Side-chain swaps in a minibinder against a thioredoxin domain-containing protein

The target, a thioredoxin domain-containing protein, has the sequence: MSLKPSVNKNDHIQGNANAELVIVEYGDYQCPYCGAAYPVLKELMDEFGNQVQFVFRNFPLSEMHQYARPAAIAAEAANLQGKFWEMHDAIYENQQYLNKDLLQEIAEKLNLNINQFKNDIESSELAEKVDSDFESGIISGVNGTPSFFVNGKKFNGGATDLLELVRENVIN

The starting binder, 84 residues long, has the sequence: RELLDEVMDLLAELLKASEEDKEEFKEFAEEFGKRNNEKFKYFFENILEDGPNSQSYLVLAEIANEEQLQEIYNKLQEILERRQ

Here is the predicted structure of the unmutated complex.
């Protein structure tokens, strides 16, 4: 039930990278539960972002979610152009329409270099990053999405419970 | 899907079994992981420690093919049928 590996330089971090409270989410862009968690996590970061380090790791359940892995790879490709969180947010905000055309449309709206994006989504390196996140999730004890870790320990609750935990432990 | 559901049901039954039966499955899981992929060892350890949840079958579906599911099923059946 311990996070493996610990948060490192290859992770996507938002909020305050020096914060004592570190939250890691293992998520699937096509999972309805992750979609439902997203607005709660956005509220958490809007309210407490200066006091929280938030990390997202990919856990695509591709056998059941046709576009989860393509979406994960698209977010990694957007990261190479400095737009990981923008792509991440847009995917969840449009989750009900998720397909490969939507991922392309988001990349265009974010003003990504589209030729680079198209090449990057075929990259074995980005696919390996997504697979590495998935494997780390299994090793860390992830048994479904969303799964949260707080300061390296698996959190037994959902996003609403996590927001309450933060409210109780953070000085506004 | 049917075989996946049956494996998950048997894993839930295994949680109610004797410690000897659970240890036999742990030994299988370690050997199965070595022959296939280490992820299986961690997956089964997590199930035995925390129990399955409503999404555990999705994780199993992601990591196992039909032949692997059949082997897991056969082993669980072997262990659990003995206790009758």
């Amino acid at each position: 039930m311990s996070l493996k590996p610990s948060v490192n330089k290859n992770d996507h971090i938002q909020g305050n990278a020096n914060a004592e409270l570190v939250i890691v989410e293992y998520g699937d862009y096509q999972c309805p539960y992750c979609g439902a968690a997203y607005p709660v996590l956005k509220e958490l970061m809007d309210e407490f972002g200066n006091q929280v380090q938030f990390v997202f790791r990919n856990f695509p359940l591709s056998e059941m979610h046709q576009y989860a892995r393509p979406a994960a790879i698209a977010a990694e490709a957007a990261n190479l152009q400095g737009k990981f969180w923008e792509m991440h947010d847009a995917i969840y905000e449009n989750q009900q329409y998720l397909n490969k055309d939507l991922l392309q449309e988001i990349a265009e709206k974010l003003n990504l270099n589209i030729n680079q994006f198209k090449n990057d989504i075929e990259s074995s390196e980005l696919a390996e990053k997504v697979d590495s996140d998935f494997e780390s999730g299994i090793i860390s004890g992830v048994n479904g999405t969303p799964s949260f870790f707080v300061n390296g320990k698996k959190f037994n609750g959902g996003a609403t419970d996590l927001l309450e935990l933060v409210r109780e432990n953070v000085i506004n | 899907r049917e075989l996946l559901d049956e494996v998950m049901d048997l894993l839930a039954e295994l949680l109610k079994a004797s410690e000897e039966d659970k240890e036999e499955f742990k030994e299988f899981a370690e050997e199965f992981g070595k022959r296939n992929n280490e992820k299986f060892k961690y997956f089964f350890e997590n199930i035995l420690e925390d129990g399955p949840n409503s999404q555990s079958y999705l994780v199993l579906a992601e990591i196992a093919n039909e032949e692997q599911l059949q082997e897991i099923y056969n082993k669980l059946q072997e262990i659990l049928e003995r206790r009758q």

The binder meets the target mainly through its third and fourth helices. Helix 3 lies against target Glu135, Ile138, Ile139 and Gly141. Helix 4 covers a hydrophobic surface formed by target Phe59, Leu61, Met64 and Phe134, and reaches target Tyr33 and the loop from Asn143 to Thr145. All structures and binding outcomes here come from computed models of the complex, and none is measured. Each variant carries one or more swaps in the parent, meaning the best binder design up to that point.

With leucine in place of Tyr42, the variant is a weaker binder than the parent by the model's reckoning. The tyrosine, on helix 3, rests against target Ile138 and Ile139, whereas the variant cannot be placed reliably on the target. Since leucine is also hydrophobic, the broad ring may be what suits this surface.

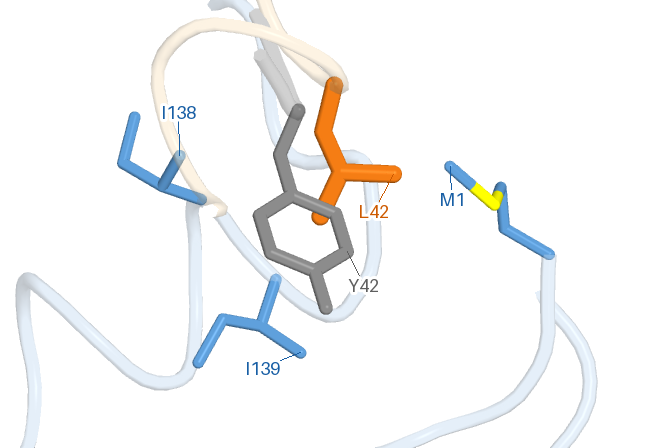
Leucine in place of Tyr42 near target Met1, Ile138 and Ile139, with the old side chain gray, the new one orange and target residues blue. In every panel, a dashed line is a polar contact in that particular model; the description keeps to bonds found in a majority of the models.

For proline in place of Val59, predicted binding goes down. The valine, on helix 4, touches target Phe59 and Asn143, and the variant yields no dependable model of the complex. Proline lacks the amide hydrogen needed for helical hydrogen bonding, so it may distort this helix.

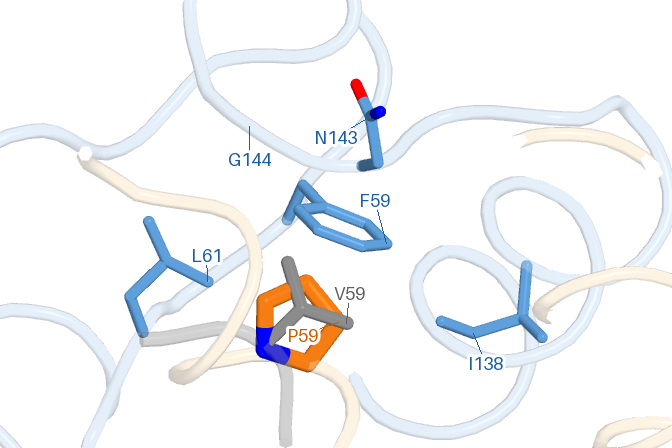
Proline in place of Val59, with target Phe59, Leu61, Ile138 and Asn143.

Methionine in place of Glu49 and glutamate in place of Ala61 are evaluated together, and the computed effect is neutral. Binder position 49 gives up a marginal contact with target Met1. The new glutamate lies against target Glu63, where like charges may offset any benefit of closer contact. Neither swap is kept.

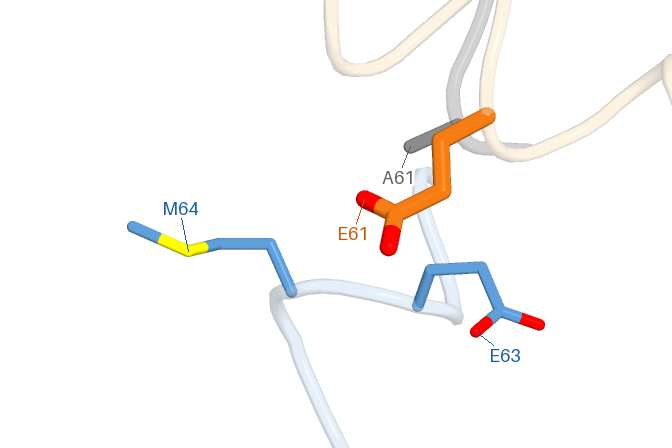
Glutamate in place of Ala61, with target Glu63 and Met64.

The variant with glycine in place of Asn46 is predicted to bind about as well as the parent. The asparagine, on helix 3, sits against target Gly141, while glycine only grazes target Met1 and Asn143. The asparagine side chain therefore seems to add little, and the parent is unchanged.

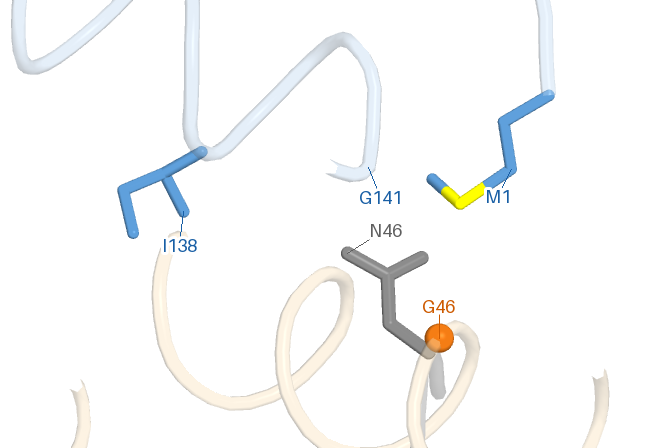
Glycine in place of Asn46, with target Met1, Ile138 and Gly141.

Once methionine is put in place of Tyr57, the modelled interaction is preserved. This helix 4 position loses its contact with target Met64, and binder Gln55 loses contact with target Tyr33. In possible compensation, binder Glu38 meets target Ile139 and binder Glu62 gains a hydrogen bond to target Ser62. The swap is not carried forward.

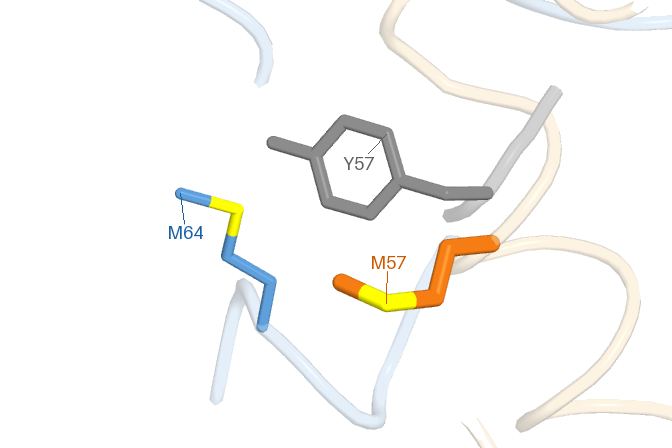
Methionine in place of Tyr57, with target Met64.

The variant with methionine in place of Leu58 is expected to gain affinity, and it becomes the parent. Both side chains reach from helix 4 to target Leu61 and Met64, but the unbranched, flexible methionine may fit that patch more closely. A salt bridge also appears between binder Asp50 and target Lys154, so part of the gain may arise away from the swap.

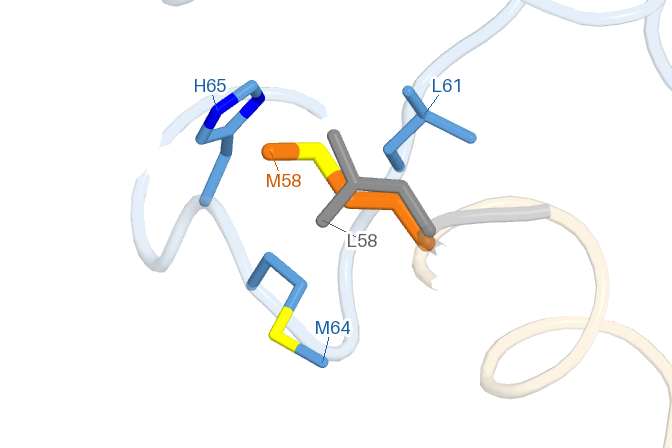
Methionine in place of Leu58, with target Leu61, Met64 and His65.

With aspartate in place of Asn65, the model rates the variant level with the parent, which is retained. Neither residue at this loop position makes lasting contact with the target, which probably explains why the added charge matters little.

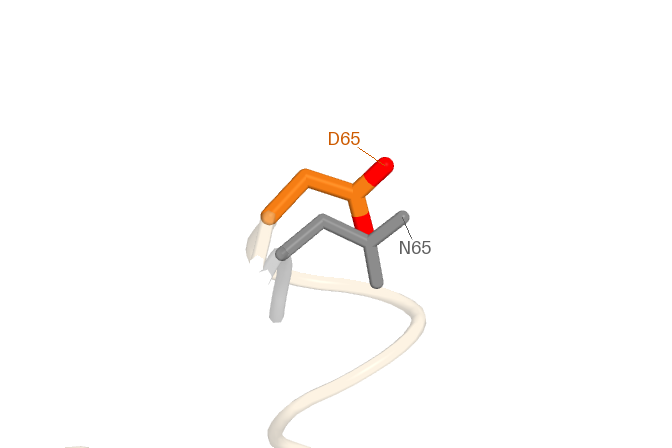
Aspartate in place of Asn65, with no target residue near enough to be drawn.

For arginine in place of Lys39 together with threonine in place of Gln55, predicted binding goes up sharply. Arginine keeps the salt bridge to target Glu135 and the contact with target Ile138. Threonine keeps the contact with target Tyr33 and the hydrogen bond to the backbone of target Thr145, but no longer lies against target Gly144. Elsewhere, binder Phe43 and Ile47 now meet target Asn143, and binder Asn46 meets target Met1. This suggests that helix 3 seats more closely, although neither swap can be credited alone. Both pass into the new parent.

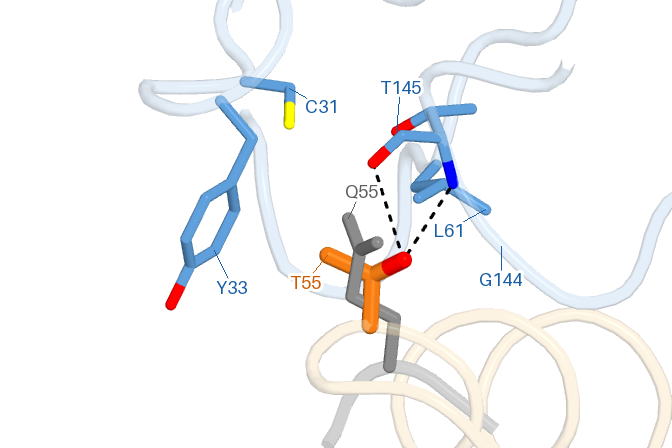
Threonine in place of Gln55, with target Tyr33, Gly144 and Thr145.

Leucine in place of Ala61 is evaluated next, and the prediction is unfavorable. The alanine only brushes target Glu63 and Met64, whereas leucine lies against both. The contacts do not explain the loss, though a bulky nonpolar group may sit poorly beside the target's carboxylate.

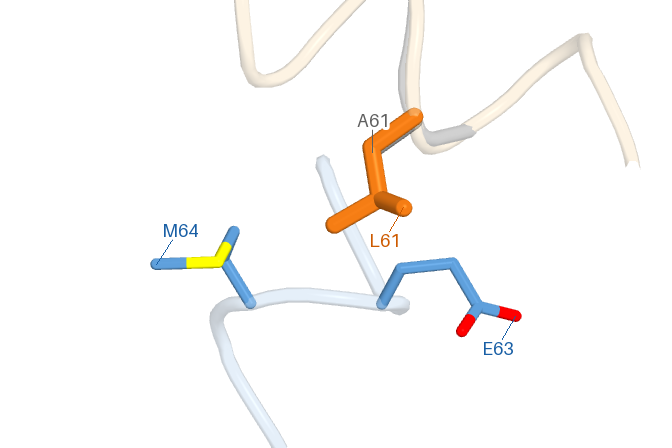
Leucine in place of Ala61, with target Glu63 and Met64.

The variant with glutamine in place of Tyr42 and asparagine in place of Ser56 is predicted to bind far worse. In the parent, the tyrosine covers target Ile138 and Ile139 and the serine forms a hydrogen bond to the backbone of target Asn143. The variant has no trustworthy bound arrangement. Loss of the ring is a plausible cause, given the earlier leucine result at position 42, but the asparagine may also contribute.

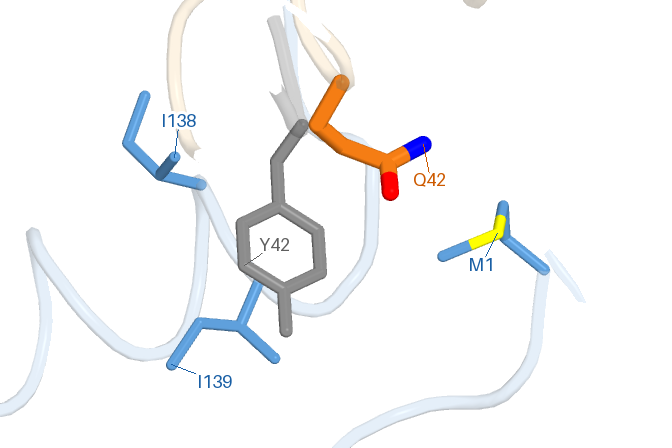
Glutamine in place of Tyr42, with target Met1, Ile138 and Ile139.

Once leucine is put in place of Arg39, the computed interaction holds at the parent's level. The salt bridge to target Glu135 disappears, but leucine lies against that residue and target Ile138 and Ile139, and binder Asn46 gains a hydrogen bond to the backbone of target Ile138. These contacts appear able to stand in for the charge pair. The parent keeps arginine.

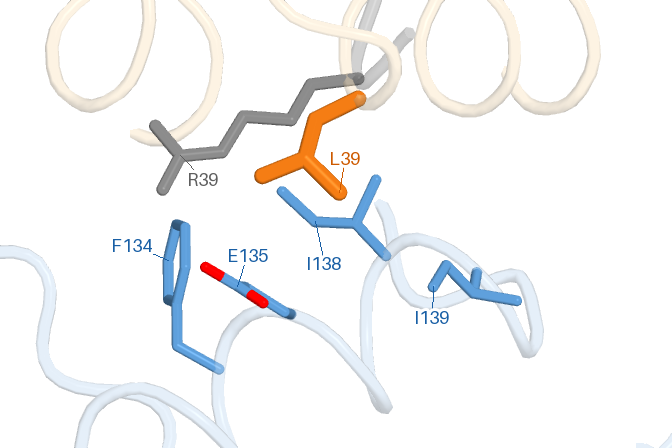
Leucine in place of Arg39, with target Phe134, Glu135, Ile138 and Ile139.

The variant with threonine in place of Ser56 is expected to keep the parent's affinity. Threonine also carries a hydroxyl, and it retains the hydrogen bond to the backbone of target Asn143 while pressing more closely on that residue. Binder Val59 gains contact with target Leu61, but binder Phe43 and Ile47 lose theirs with target Asn143. The changes seem to cancel, and serine stays.

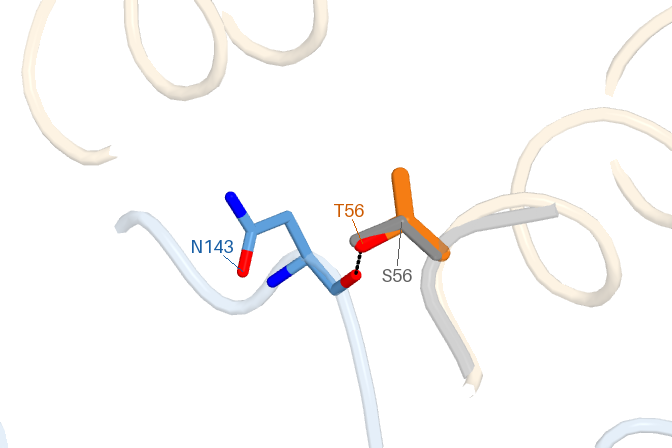
Threonine in place of Ser56, with target Asn143.

With lysine in place of Arg39 and leucine in place of Glu62, the variant is a much weaker binder according to the model. The glutamate forms hydrogen bonds to the backbone of target Ser62 and Glu63, which a leucine side chain cannot do, although it touches both. The lysine stays against target Glu135 but forms no salt bridge. Despite some new contacts elsewhere, binder Tyr42 also parts from target Ile138, and binder Phe43 and Ile47 from target Asn143. Because position 39 tolerates leucine, losing the glutamate is the likelier cause, but no variant isolates it.

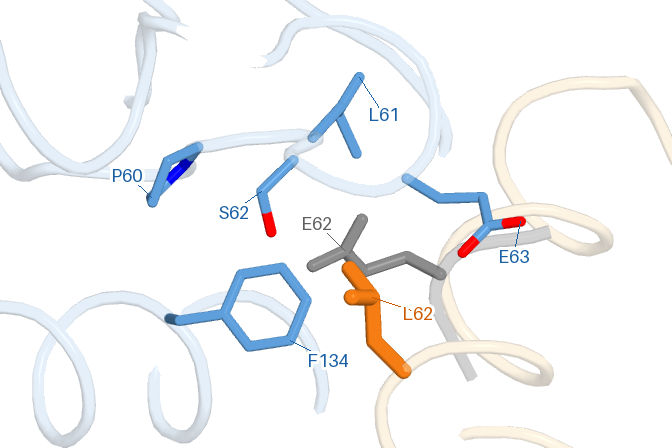
Leucine in place of Glu62, with target Leu61, Ser62, Glu63 and Phe134.

For proline in place of Ile47, predicted binding goes down steeply. The isoleucine's contact with target Asn143 is lost, as are the hydrogen bonds to that residue from binder Gly51 and Asn53 and the salt bridge from binder Asp50 to target Lys154. This spread suggests that proline disturbs the end of helix 3 and the following loop.

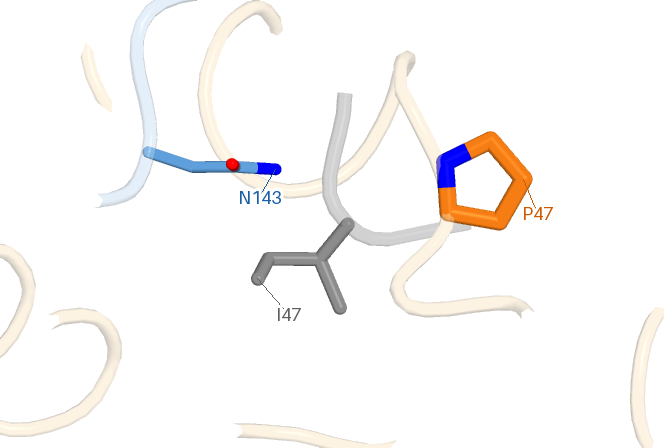
Proline in place of Ile47, with target Asn143.

Serine in place of Asn46 is evaluated, and the prediction is favorable, making this variant the parent. The asparagine simply rests against target Met1 and Gly141, whereas serine forms hydrogen bonds to the backbone of target Gly141 and to target Asn143 and Lys154. Binder Asp50 also gains a hydrogen bond to target Asn156 and binder Tyr42 reaches target Met1, although binder Asn53 loses its bond to target Asn143. As glycine brings no gain here in an earlier parent, the hydroxyl probably matters more than small size alone.

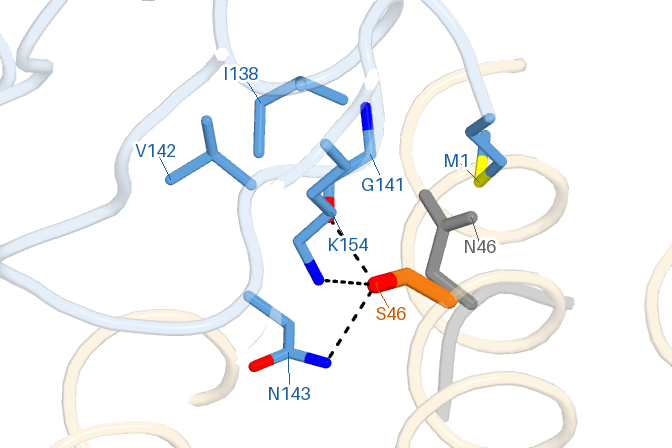
Serine in place of Asn46, with target Met1, Gly141, Asn143 and Lys154.

The variant with arginine in place of Ser46 is predicted to bind less well. Arginine keeps the hydrogen bond to the backbone of target Gly141 but loses those to target Asn143 and Lys154, and it brings a positive charge close to that lysine. Binder Ile47 and Ser56 lose interactions with target Asn143, while binder Asn53 regains one. Repulsion and crowding are both plausible causes.

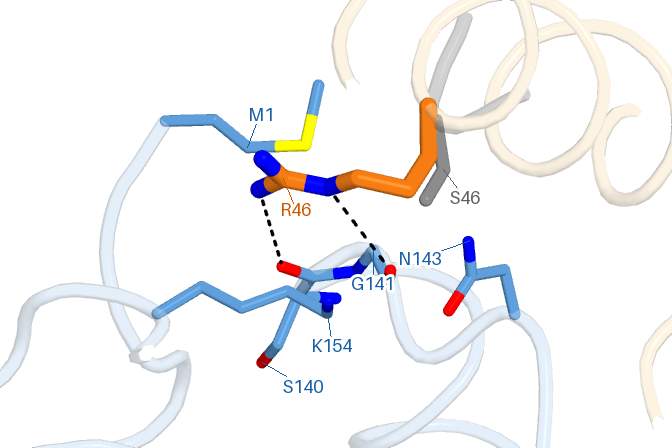
Arginine in place of Ser46, with target Gly141, Asn143 and Lys154.

Once tyrosine is put in place of Val59, the modelled interaction is severely undermined. The ring keeps valine's contacts with target Phe59 and Asn143 and extends to target Phe134 and Ile138. However, binder Ile63 loses target Phe134, binder Tyr42 loses target Met1, and binder Glu62 leaves target Leu61 and comes near the like charge of target Glu63. The tyrosine appears too large, gaining its contacts at the expense of other interface residues.

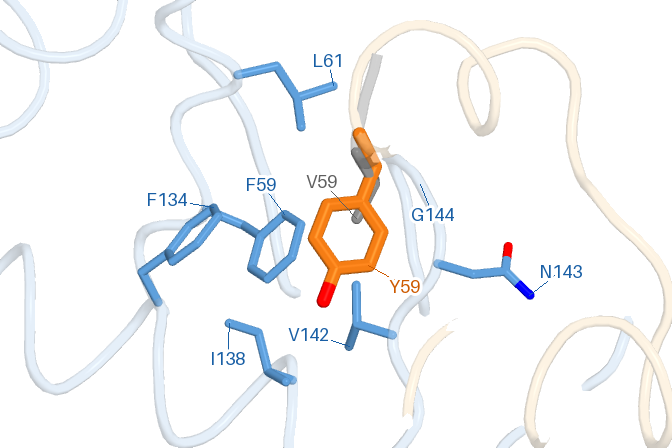
Tyrosine in place of Val59, with target Phe59, Phe134, Ile138 and Asn143.

The best design overall carries arginine in place of Lys39, serine in place of Asn46, threonine in place of Gln55 and methionine in place of Leu58. It is predicted to bind far better than the starting design, and its interface is modelled with confidence.

Its sequence is: RELLDEVMDLLAELLKASEEDKEEFKEFAEEFGKRNNERFKYFFESILEDGPNSTSYMVLAEIANEEQLQEIYNKLQEILERRQ

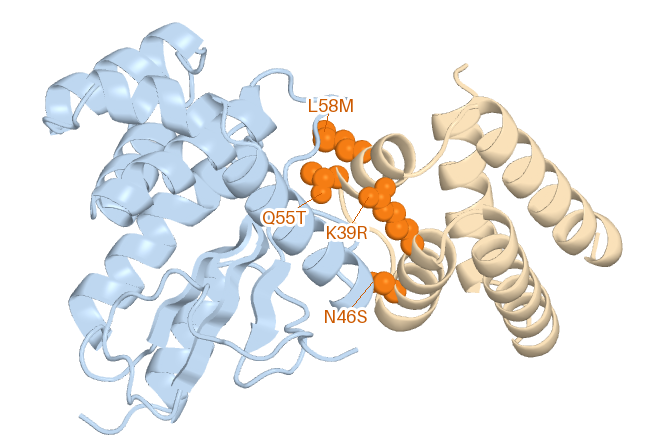
The whole final complex, with the target pale blue, the binder pale orange and the side chains that differ from the start as orange spheres.

On binder helix 3, the predictions favor tyrosine at position 42 over target Ile138 and Ile139, and a small hydroxyl side chain at 46 to bond with target Gly141, Asn143 and Lys154. Binder Phe43 and Ile47 lie against target Asn143, and binder Asp50 pairs with target Lys154. Binder position 39 accepts either arginine, for a salt bridge to target Glu135, or leucine, for nonpolar contact.

On binder helix 4, the predictions favor methionine at 58 against target Leu61, Met64 and His65, and a compact valine at 59. They also favor polar residues that bond to the backbone of the target's loops: threonine at 55 (introduced only together with Arg39), serine or threonine at 56, and probably glutamate at 62. Across the binder, they argue against proline in either contact helix, loss of the ring at 42, arginine at 46, a large aromatic residue at 59 and leucine at 61.